Interviewer: The target is a SPOR domain-containing protein from Sphingomonas. The site is a surface of strands and loops that mixes hydrophobic, polar and charged residues, and the binder is a 66-residue miniprotein.

Target sequence: MFGAVAVAAVLPAASQAQEQPSTELVLYPKGNYKGAGRHIAGASQSMQLFTVRSVKIPEGMSWELCSGNTFTGCTEFPKSDPGMVMTVRSVRPVAPKITTISGAVGTAVAGPNPSMRGMASEYFVAPATNGARVEVPEGSAEAMSRRAREFCRTRGWRMAVYARLQTLEGRSFLADVLCADNE

Starting binder: MKTVKKGKKKIIYSAEKENGKLIIRVYVEKGKKKKTYIFERDEKDEVDGYYFLSRFIEFLLEIKDN

The predicted pose of the binder on its target:
């Protein structure tokens, strides 16, 4: 069905399309979203020093803006702020807290396990089964890979192309699993 | 479309609404290797879509390419 979206990437510049929704954090050097904004698509562990005086947060997202490198000295911004002052060296999006480890000790994820699903792959930030995050008690890369593959197979994919571990309160869980039928 | 670079890795991406869906496109280039990911989300779940895209880009920039 969505293979028919062939031209979306080619409409870069209808000059009248000034207001485009953004999936990016935008850091502004002046208040009220003025000045040359720096657009940031994902986590940046270290960026050139930037003094931020206003910030645009895409609706429904939350970002940490951090004064130190590697996500130290962070302040969370759950929405756009037209007037603040912060020197920023790292930034990252913040995951919703509904995936914490509070369920049966772990985090409960309501309903279907949310993901980005396409024809050839599916990406899970916080993979879960039966309302609980997928734990990897062994904490090893081998166990992570095995459990990620098993998770992807329950979702109808042959393999897990990528995965990582996330430590929450001393326990290891699958995170950032990319499922696919091939690499 | 927007572009993010780290080292030899270049990610080009977009998120556009069409016919009640948010269409997310991610193109990853590392040297001569190219990968394309196309996802869609129901428009009512658009907010989670932007969040997942940001996390996916962050993840792609941090992983080692085999």
């Amino acid at each position: 069905m969505f293979g028919a979206v062939a031209v979306a990437a080619v409409l870069p510049a209808a000059s009248q399309a000034q207001e485009q929704p953004s999936t990016e954090l935008v850091l502004y050097p002046k208040g009220n979203y003025k000045g040359a904004g720096r657009h940031i698509a994902g986590a940046s562990q270290s960026m050139q020093l930037f003094t931020v005086r206003s910030v645009k947060i895409p609706e429904g997202m939350s970002w940490e803006l951090c004064s130190g490198n590697t996500f130290t000295g962070c302040t969370e911004f759950p929405k756009s702020d037209p007037g603040m002052v912060m020197t920023v060296r790292s930034v990252r999006p913040v995951a919703p807290k509904i995936t914490t480890i509070s369920g049966a000790v772990g985090t409960a994820v309501a309903g279907p396990n949310p993901s980005m699903r396409g024809m050839a792959s599916e990406y899970f930030v916080a993979p879960a089964t039966n309302g609980a995050r997928v734990e990897v008690p062994e904490g090893s890369a081998e166990a992570m890979s095995r459990r990620a593959r098993e998770f992807c197979r329950t979702r109808g994919w042959r393999m897990a192309v990528y995965a990582r571990l996330q430590t929450l309160e001393g326990r290891s869980f699958l995170a950032d699993v990319l499922c696919a039928d091939n690499e | 479309m927007k572009t993010v670079k780290k080292g030899k890795k270049k990610i080009i991406y977009s998120a556009e609404k069409e016919n009640g869906k948010l269409i997310i496109r991610v193109y990853v280039e590392k040297g001569k290797k190219k990968k394309t990911y196309i996802f869609e989300r129901d428009e009512k779940d658009e907010v989670d879509g932007y969040y997942f895209l940001s996390r996916f880009i962050e993840f792609l920039l941090e992983i080692k390419d085999n």

How are the designs judged?

Designer: The structures and outcomes here are all computed predictions, not measured results. Each set of binder mutations is compared with the parent, meaning the best design so far.

Interviewer: The first step is Lys2Asn + Tyr37Leu + Ile38Val. What happens?

Designer: It ranks about level with the starting design, which stays the parent. Position 2 is in the binder's first strand, and 37 and 38 are in its fourth. Neither design is placed reliably on the target, so there are no contacts to compare.

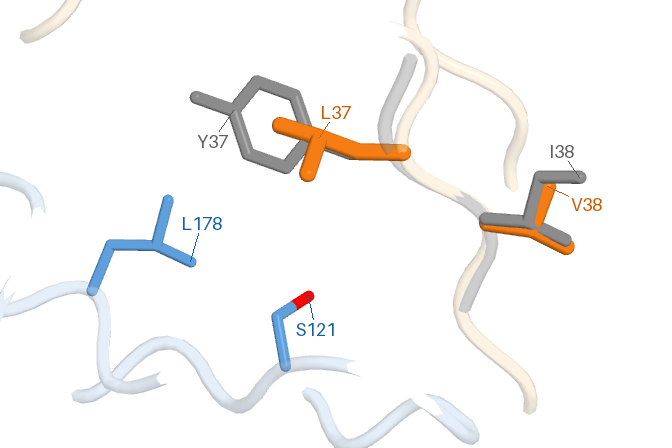
Tyr37Leu + Ile38Val near target Ser121 and Leu178, with the old binder overlaid on the new pose, old side chains in gray, new ones in orange and target residues in blue. Only one of the repeated predictions is pictured each time, with dashes for its possible hydrogen bonds; the description keeps to bonds found in a majority of the models.

Interviewer: What about Val47Gln + Phe52Thr + Phe56Val?

Designer: That ranks worse. The binder's helix loses two aromatic rings and becomes more polar. It may need that hydrophobic surface, but without a dependable pose this is only a guess.

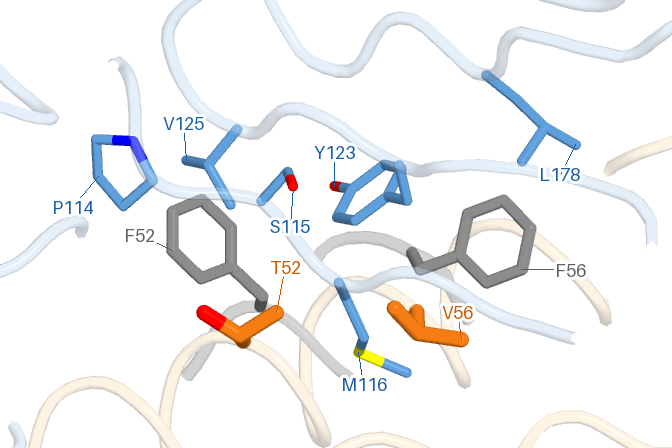
Phe52Thr + Phe56Val, with target Pro114, Ser115, Met116, Tyr123, Val125 and Leu178.

Interviewer: And Val4Lys + Arg41Tyr + Lys64Met?

Designer: The calculation disfavors it. The first strand gains a positive charge, while the fourth strand and the tail each lose one. The binder's placement remains uncertain, so contacts offer no explanation.

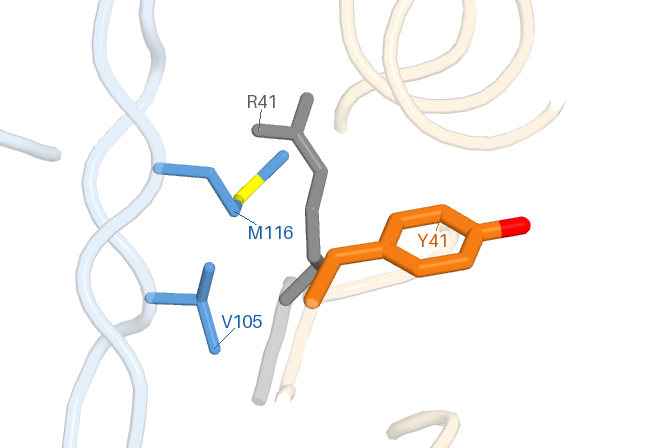
Arg41Tyr near target Val105 and Met116, with the old binder overlaid on the new pose.

Interviewer: How does Ile23Leu + Arg55Met fare?

Designer: It also ranks worse. It reshapes a hydrophobic side chain in the third strand and removes a charge from the helix, again with no trustworthy complex to interpret.

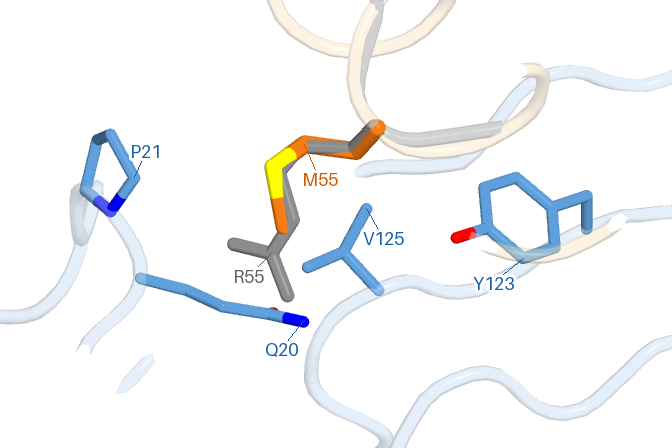
Arg55Met with target Gln20, Pro21, Tyr123 and Val125, the old binder superimposed on the new pose.

Interviewer: Next is Phe39Tyr + Asp48Leu.

Designer: This ranks far better and becomes the parent. A well-defined pose appears where there was none. In the fourth strand, Tyr39 lies against target Met116, Arg117, Gly118 and Ser121, and hydrogen bonds to that serine. On the helix, Leu48 rests on target Pro96.

Tyrosine keeps the ring and adds a hydroxyl, which plausibly suits a partly polar patch, and leucine should match a proline ring better than a charged aspartate does. The mutations arrive together, so neither gets the credit alone.

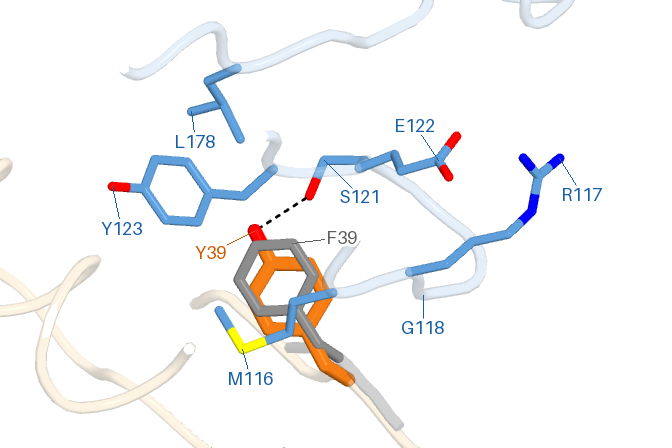
Phe39Tyr among target Met116, Arg117, Gly118, Ser121 and their neighbors.

Interviewer: On that parent, what does Tyr37His + Asp45Asn do?

Designer: It ranks far worse, and the pose becomes unreliable. The parent's Tyr37 leans on target Leu178, while its loop residue Asp45 has no lasting target contact. Either mutation, or their combination, could be responsible.

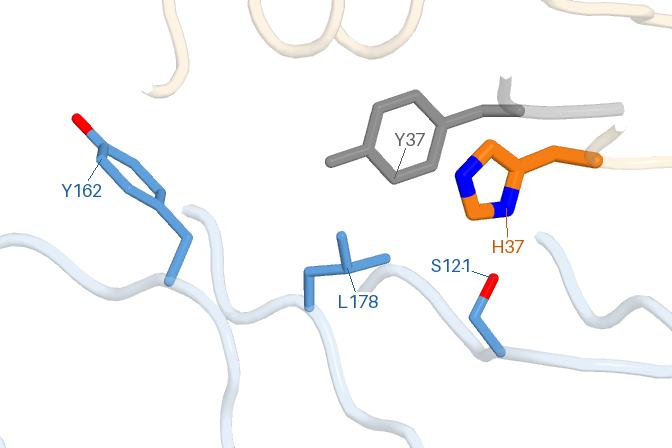
Tyr37His beside target Ser121, Tyr162 and Leu178.

Interviewer: What follows from Leu48Met + Tyr50Gly + Phe56Met?

Designer: The calculation strongly disfavors these helix mutations. Tyr50 covers target Pro21 and Thr23, whereas glycine only grazes target Thr100. Residue 48 moves from target Pro96 to Ala108, and binder Tyr51 loses target Val94. Met56 keeps the phenylalanine's target partners, Met116, Tyr123 and Leu178. The disruption thus seems centered on the early helix, where glycine removes a ring and may weaken the helix itself.

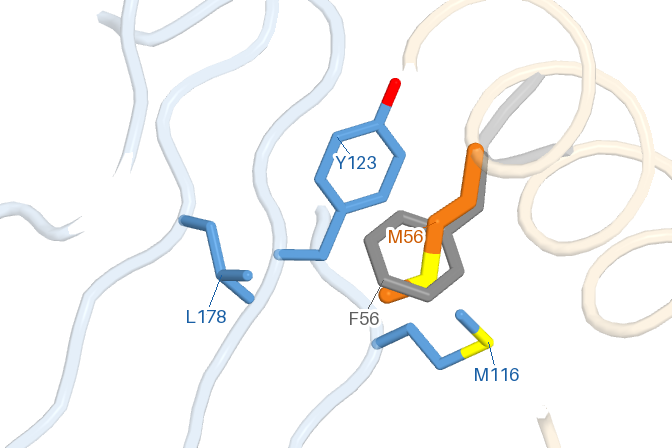
Phe56Met with target Met116, Tyr123 and Leu178, the old binder overlaid on the new pose.

Interviewer: And Lys17Gly + Ile38Gly?

Designer: That pair ranks far worse, leaving no dependable pose. Lys17, in the second strand, has no consistent target partner, and Ile38 only brushes target Gly118 and Met119. Lost contacts explain little, but glycine is a poor strand former, so the binder's sheet may be destabilized.

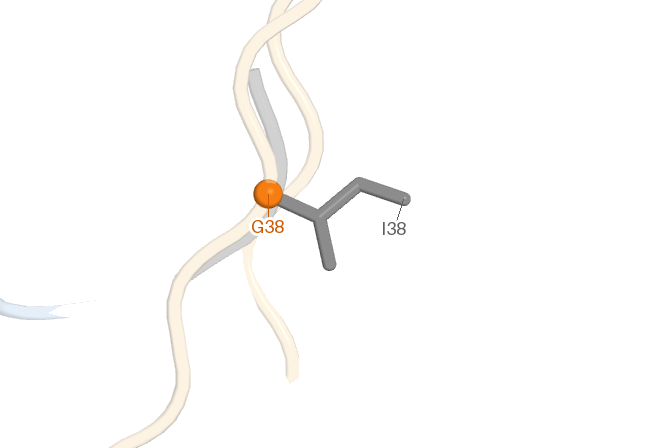
Ile38Gly, with the variant overlaid on the parent's pose and no target residue near enough to draw.

Interviewer: How about Tyr37Glu + Tyr50Phe?

Designer: It is heavily disfavored, and the binder shifts. Residue 37 leaves target Leu178 and hydrogen bonds to target Ala120 and Ser121. Phe50 no longer holds target Pro21 and Thr23. Binder Arg41 gains contact with target Met116, but binder Tyr13, Val47 and Glu58 lose target Glu24, Gly60 and Gly42, respectively. The new hydrogen bonds apparently fail to make up for losses across the interface.

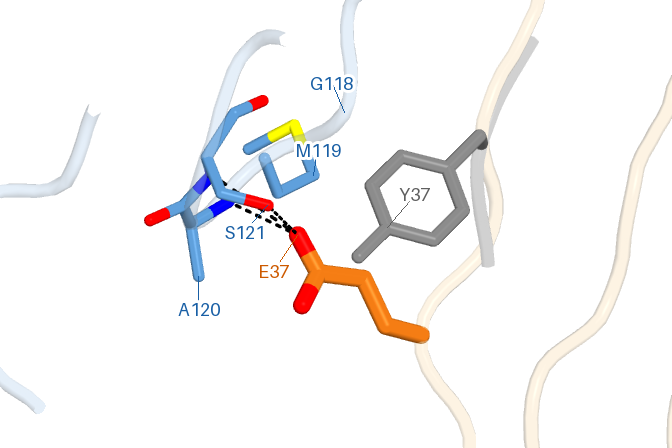
Tyr37Glu with target Gly118, Met119, Ala120 and Ser121, the old binder superimposed on the new pose.

Interviewer: What is the result of Lys35Arg + Val47Trp?

Designer: It ranks far worse, and the binder can no longer be placed with confidence. Lys35, in the fourth strand, only skims target Glu183, while Val47 fits against target Gly60 and Pro96. Tryptophan may be too bulky there, although this step doesn't isolate it.

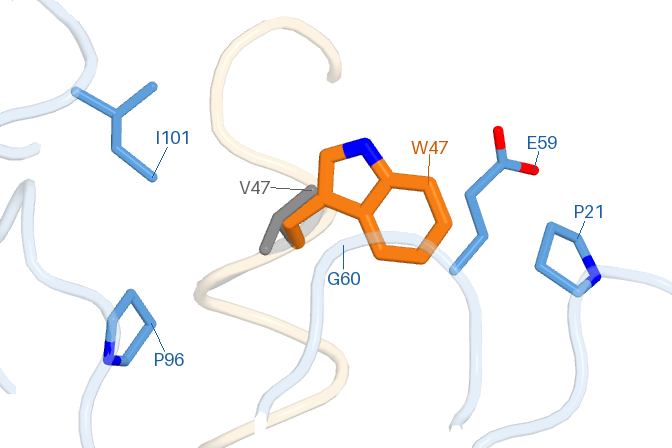
Val47Trp overlaid on the parent's pose, near target Pro21, Glu59, Gly60, Pro96 and Ile101.

Interviewer: Then comes Lys17Ser + Tyr39Leu + Arg55Asn.

Designer: The calculation disfavors it by a wide margin and finds no reliable pose. Leucine cannot supply Tyr39's side-chain hydrogen bond to target Ser121. The parent's Arg55 touches target Pro93 and Val125, makes a backbone hydrogen bond with target Tyr123 and forms a salt bridge with target Asp176, despite the like charge of target Arg164 nearby. Short, neutral asparagine cannot form that bridge. Either loss could matter.

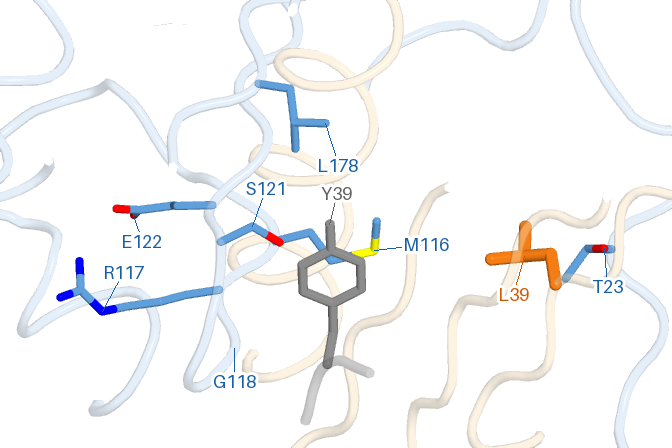
Tyr39Leu overlaid on the parent's pose, with target residues including Thr23, Met116, Gly118 and Ser121.

Interviewer: And Tyr39Leu + Asp45Glu + Phe56Leu?

Designer: This too ranks far worse, with the placement in doubt. Asp45 has no regular target contact to lose, so suspicion falls on the two rings: Tyr39 beside target Ser121, and Phe56 on target Met116, Tyr123 and Leu178. Leucine is hydrophobic but may not reproduce their broad, flat fit.

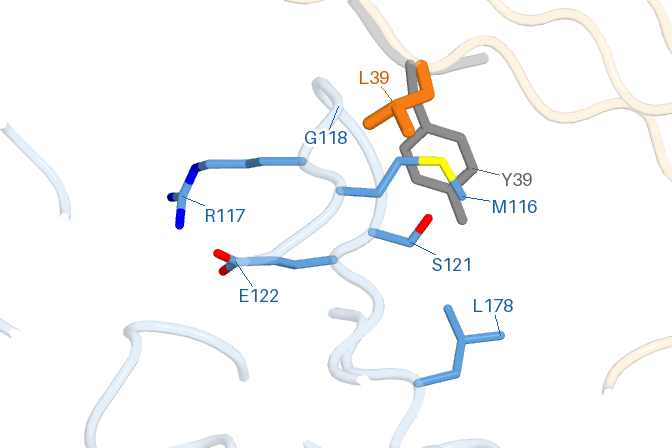
Tyr39Leu superimposed on the parent's pose, beside target Met116, Arg117, Gly118, Ser121, Glu122 and Leu178.

Interviewer: What does Val47Glu + Glu58Ser + Ile63Val do?

Designer: It ranks better, and all three mutations carry forward. On the helix, Ser58 keeps the glutamate's contacts with target Gly42 and Ala43 and adds a hydrogen bond to the Ala43 backbone. A short hydroxyl side chain plausibly suits such a close approach to a loop. Glu47 retains target Gly60 but gives up Pro96, and Val63 in the tail sits on target Tyr162 as isoleucine did.

Elsewhere, binder Arg55 settles against target Tyr123, binder Phe59 reaches target Ala163, and binder Asp65 hydrogen bonds to target Tyr162. The gain can't be assigned to one mutation.

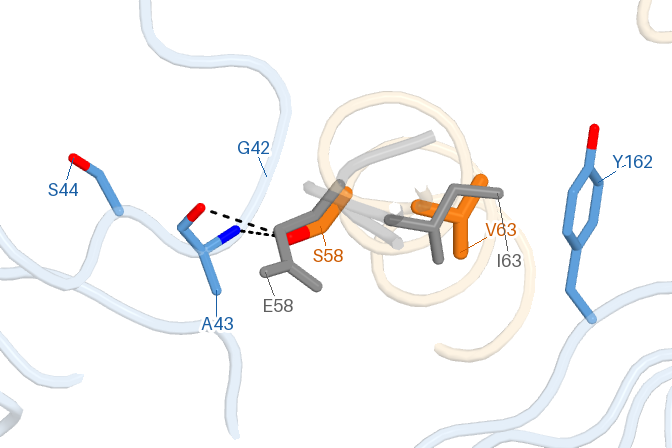
Glu58Ser + Ile63Val with target Gly42, Ala43, Ser44 and Tyr162.

Interviewer: From there, how does Tyr39Leu + Phe56His fare?

Designer: It is strongly disfavored, and no credible pose remains. Tyr39's bond to target Ser121 is removed, and a polar ring replaces Phe56 at the hydrophobic patch of target Met116, Tyr123 and Leu178. Every step containing Tyr39Leu ranks far worse, which suggests the tyrosine matters, though other mutations always accompany it.

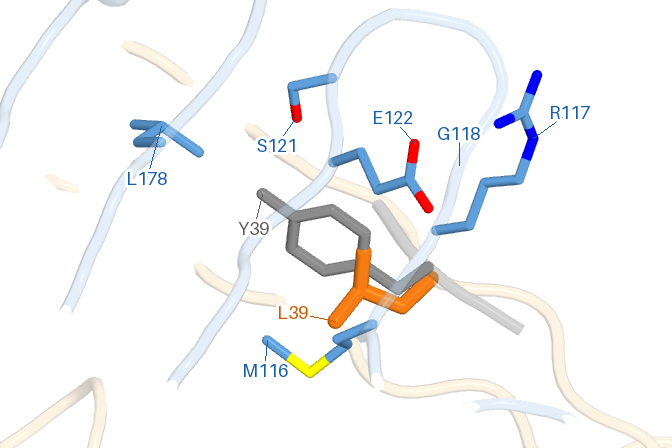
Tyr39Leu on the parent's pose, with target residues including Met116, Arg117, Ser121 and Leu178.

Interviewer: What about Lys30Arg + Tyr37His + Phe52Leu?

Designer: The calculation favors it, making it the new parent. In the third strand, Lys30 has no stable target contact, but Arg30 lies against target Tyr162 and hydrogen bonds to it, as arginine's long reach and flat, polar tip allow. His37 keeps target Leu178 and adds a hydrogen bond to target Ser121. Leu52 holds target Ser115, Met116 and Val125, giving up the phenylalanine's contacts with Ile101, Pro114 and Tyr123.

Binder Lys33 also gains a salt bridge with target Glu183, and binder Lys35 hydrogen bonds to target Asn182, while binder Asp65 loses its bond to target Tyr162. Tyr37His was part of a far worse step earlier, so its effect may depend on its company, or Asp45Asn may have caused that drop.

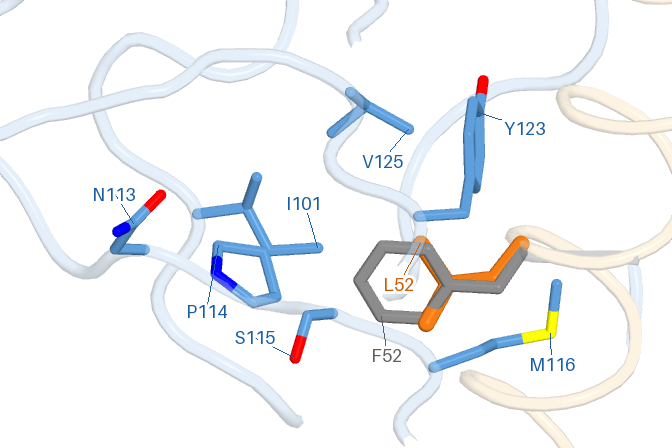
Phe52Leu with target Ile101, Asn113, Pro114, Ser115, Met116, Tyr123 and Val125.

Interviewer: Which design is best overall?

Designer: That one. It ranks far better than the start and has a confidently predicted interface. It carries Lys30Arg + Tyr37His + Phe39Tyr + Val47Glu + Asp48Leu + Phe52Leu + Glu58Ser + Ile63Val.

Final binder: MKTVKKGKKKIIYSAEKENGKLIIRVYVERGKKKKTHIYERDEKDEELGYYLLSRFISFLLEVKDN

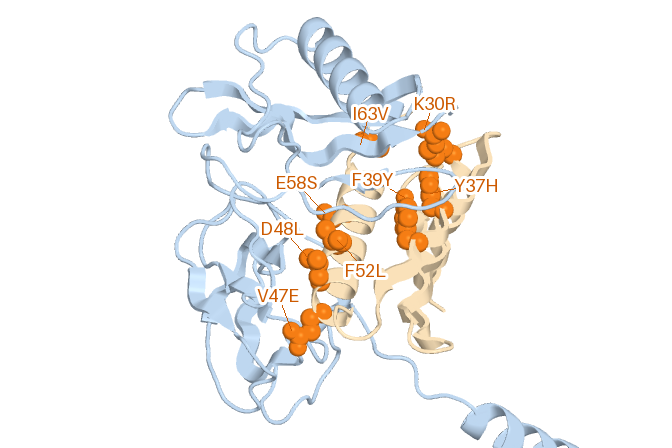
The whole final complex, with the target in pale blue, the binder in pale orange and side chains that differ from the start as orange spheres.

Interviewer: So what does this target want from a binder?

Designer: The predictions favor a helix with a hydrophobic face. Binder Leu52 and Phe56 share target Met116, and binder Phe59 lies against target Tyr123 and Tyr162. Binder Tyr50 covers target Pro21 and Thr23, binder Tyr51 follows target Pro93 through Pro96, and binder Leu48 now meets target Thr99. Polar side chains complete that face, with binder Arg55 and Glu62 pairing with target Asp176 and Arg164, and a small serine at 58 bonding to the target's backbone.

On the binder's sheet, they favor side chains that both cover surface and hydrogen bond: Tyr39 and His37 at target Ser121, and Arg30 at target Tyr162. Lysines at 33 and 35 reach the target's C-terminal end.

They disfavor combinations that put glycine in the binder's strands or helix, replace the tyrosines at 39 or 50, remove Arg55 or Phe56, or place tryptophan at 47 or glutamate at 37. Because every step changes several residues, each single-position preference remains an inference.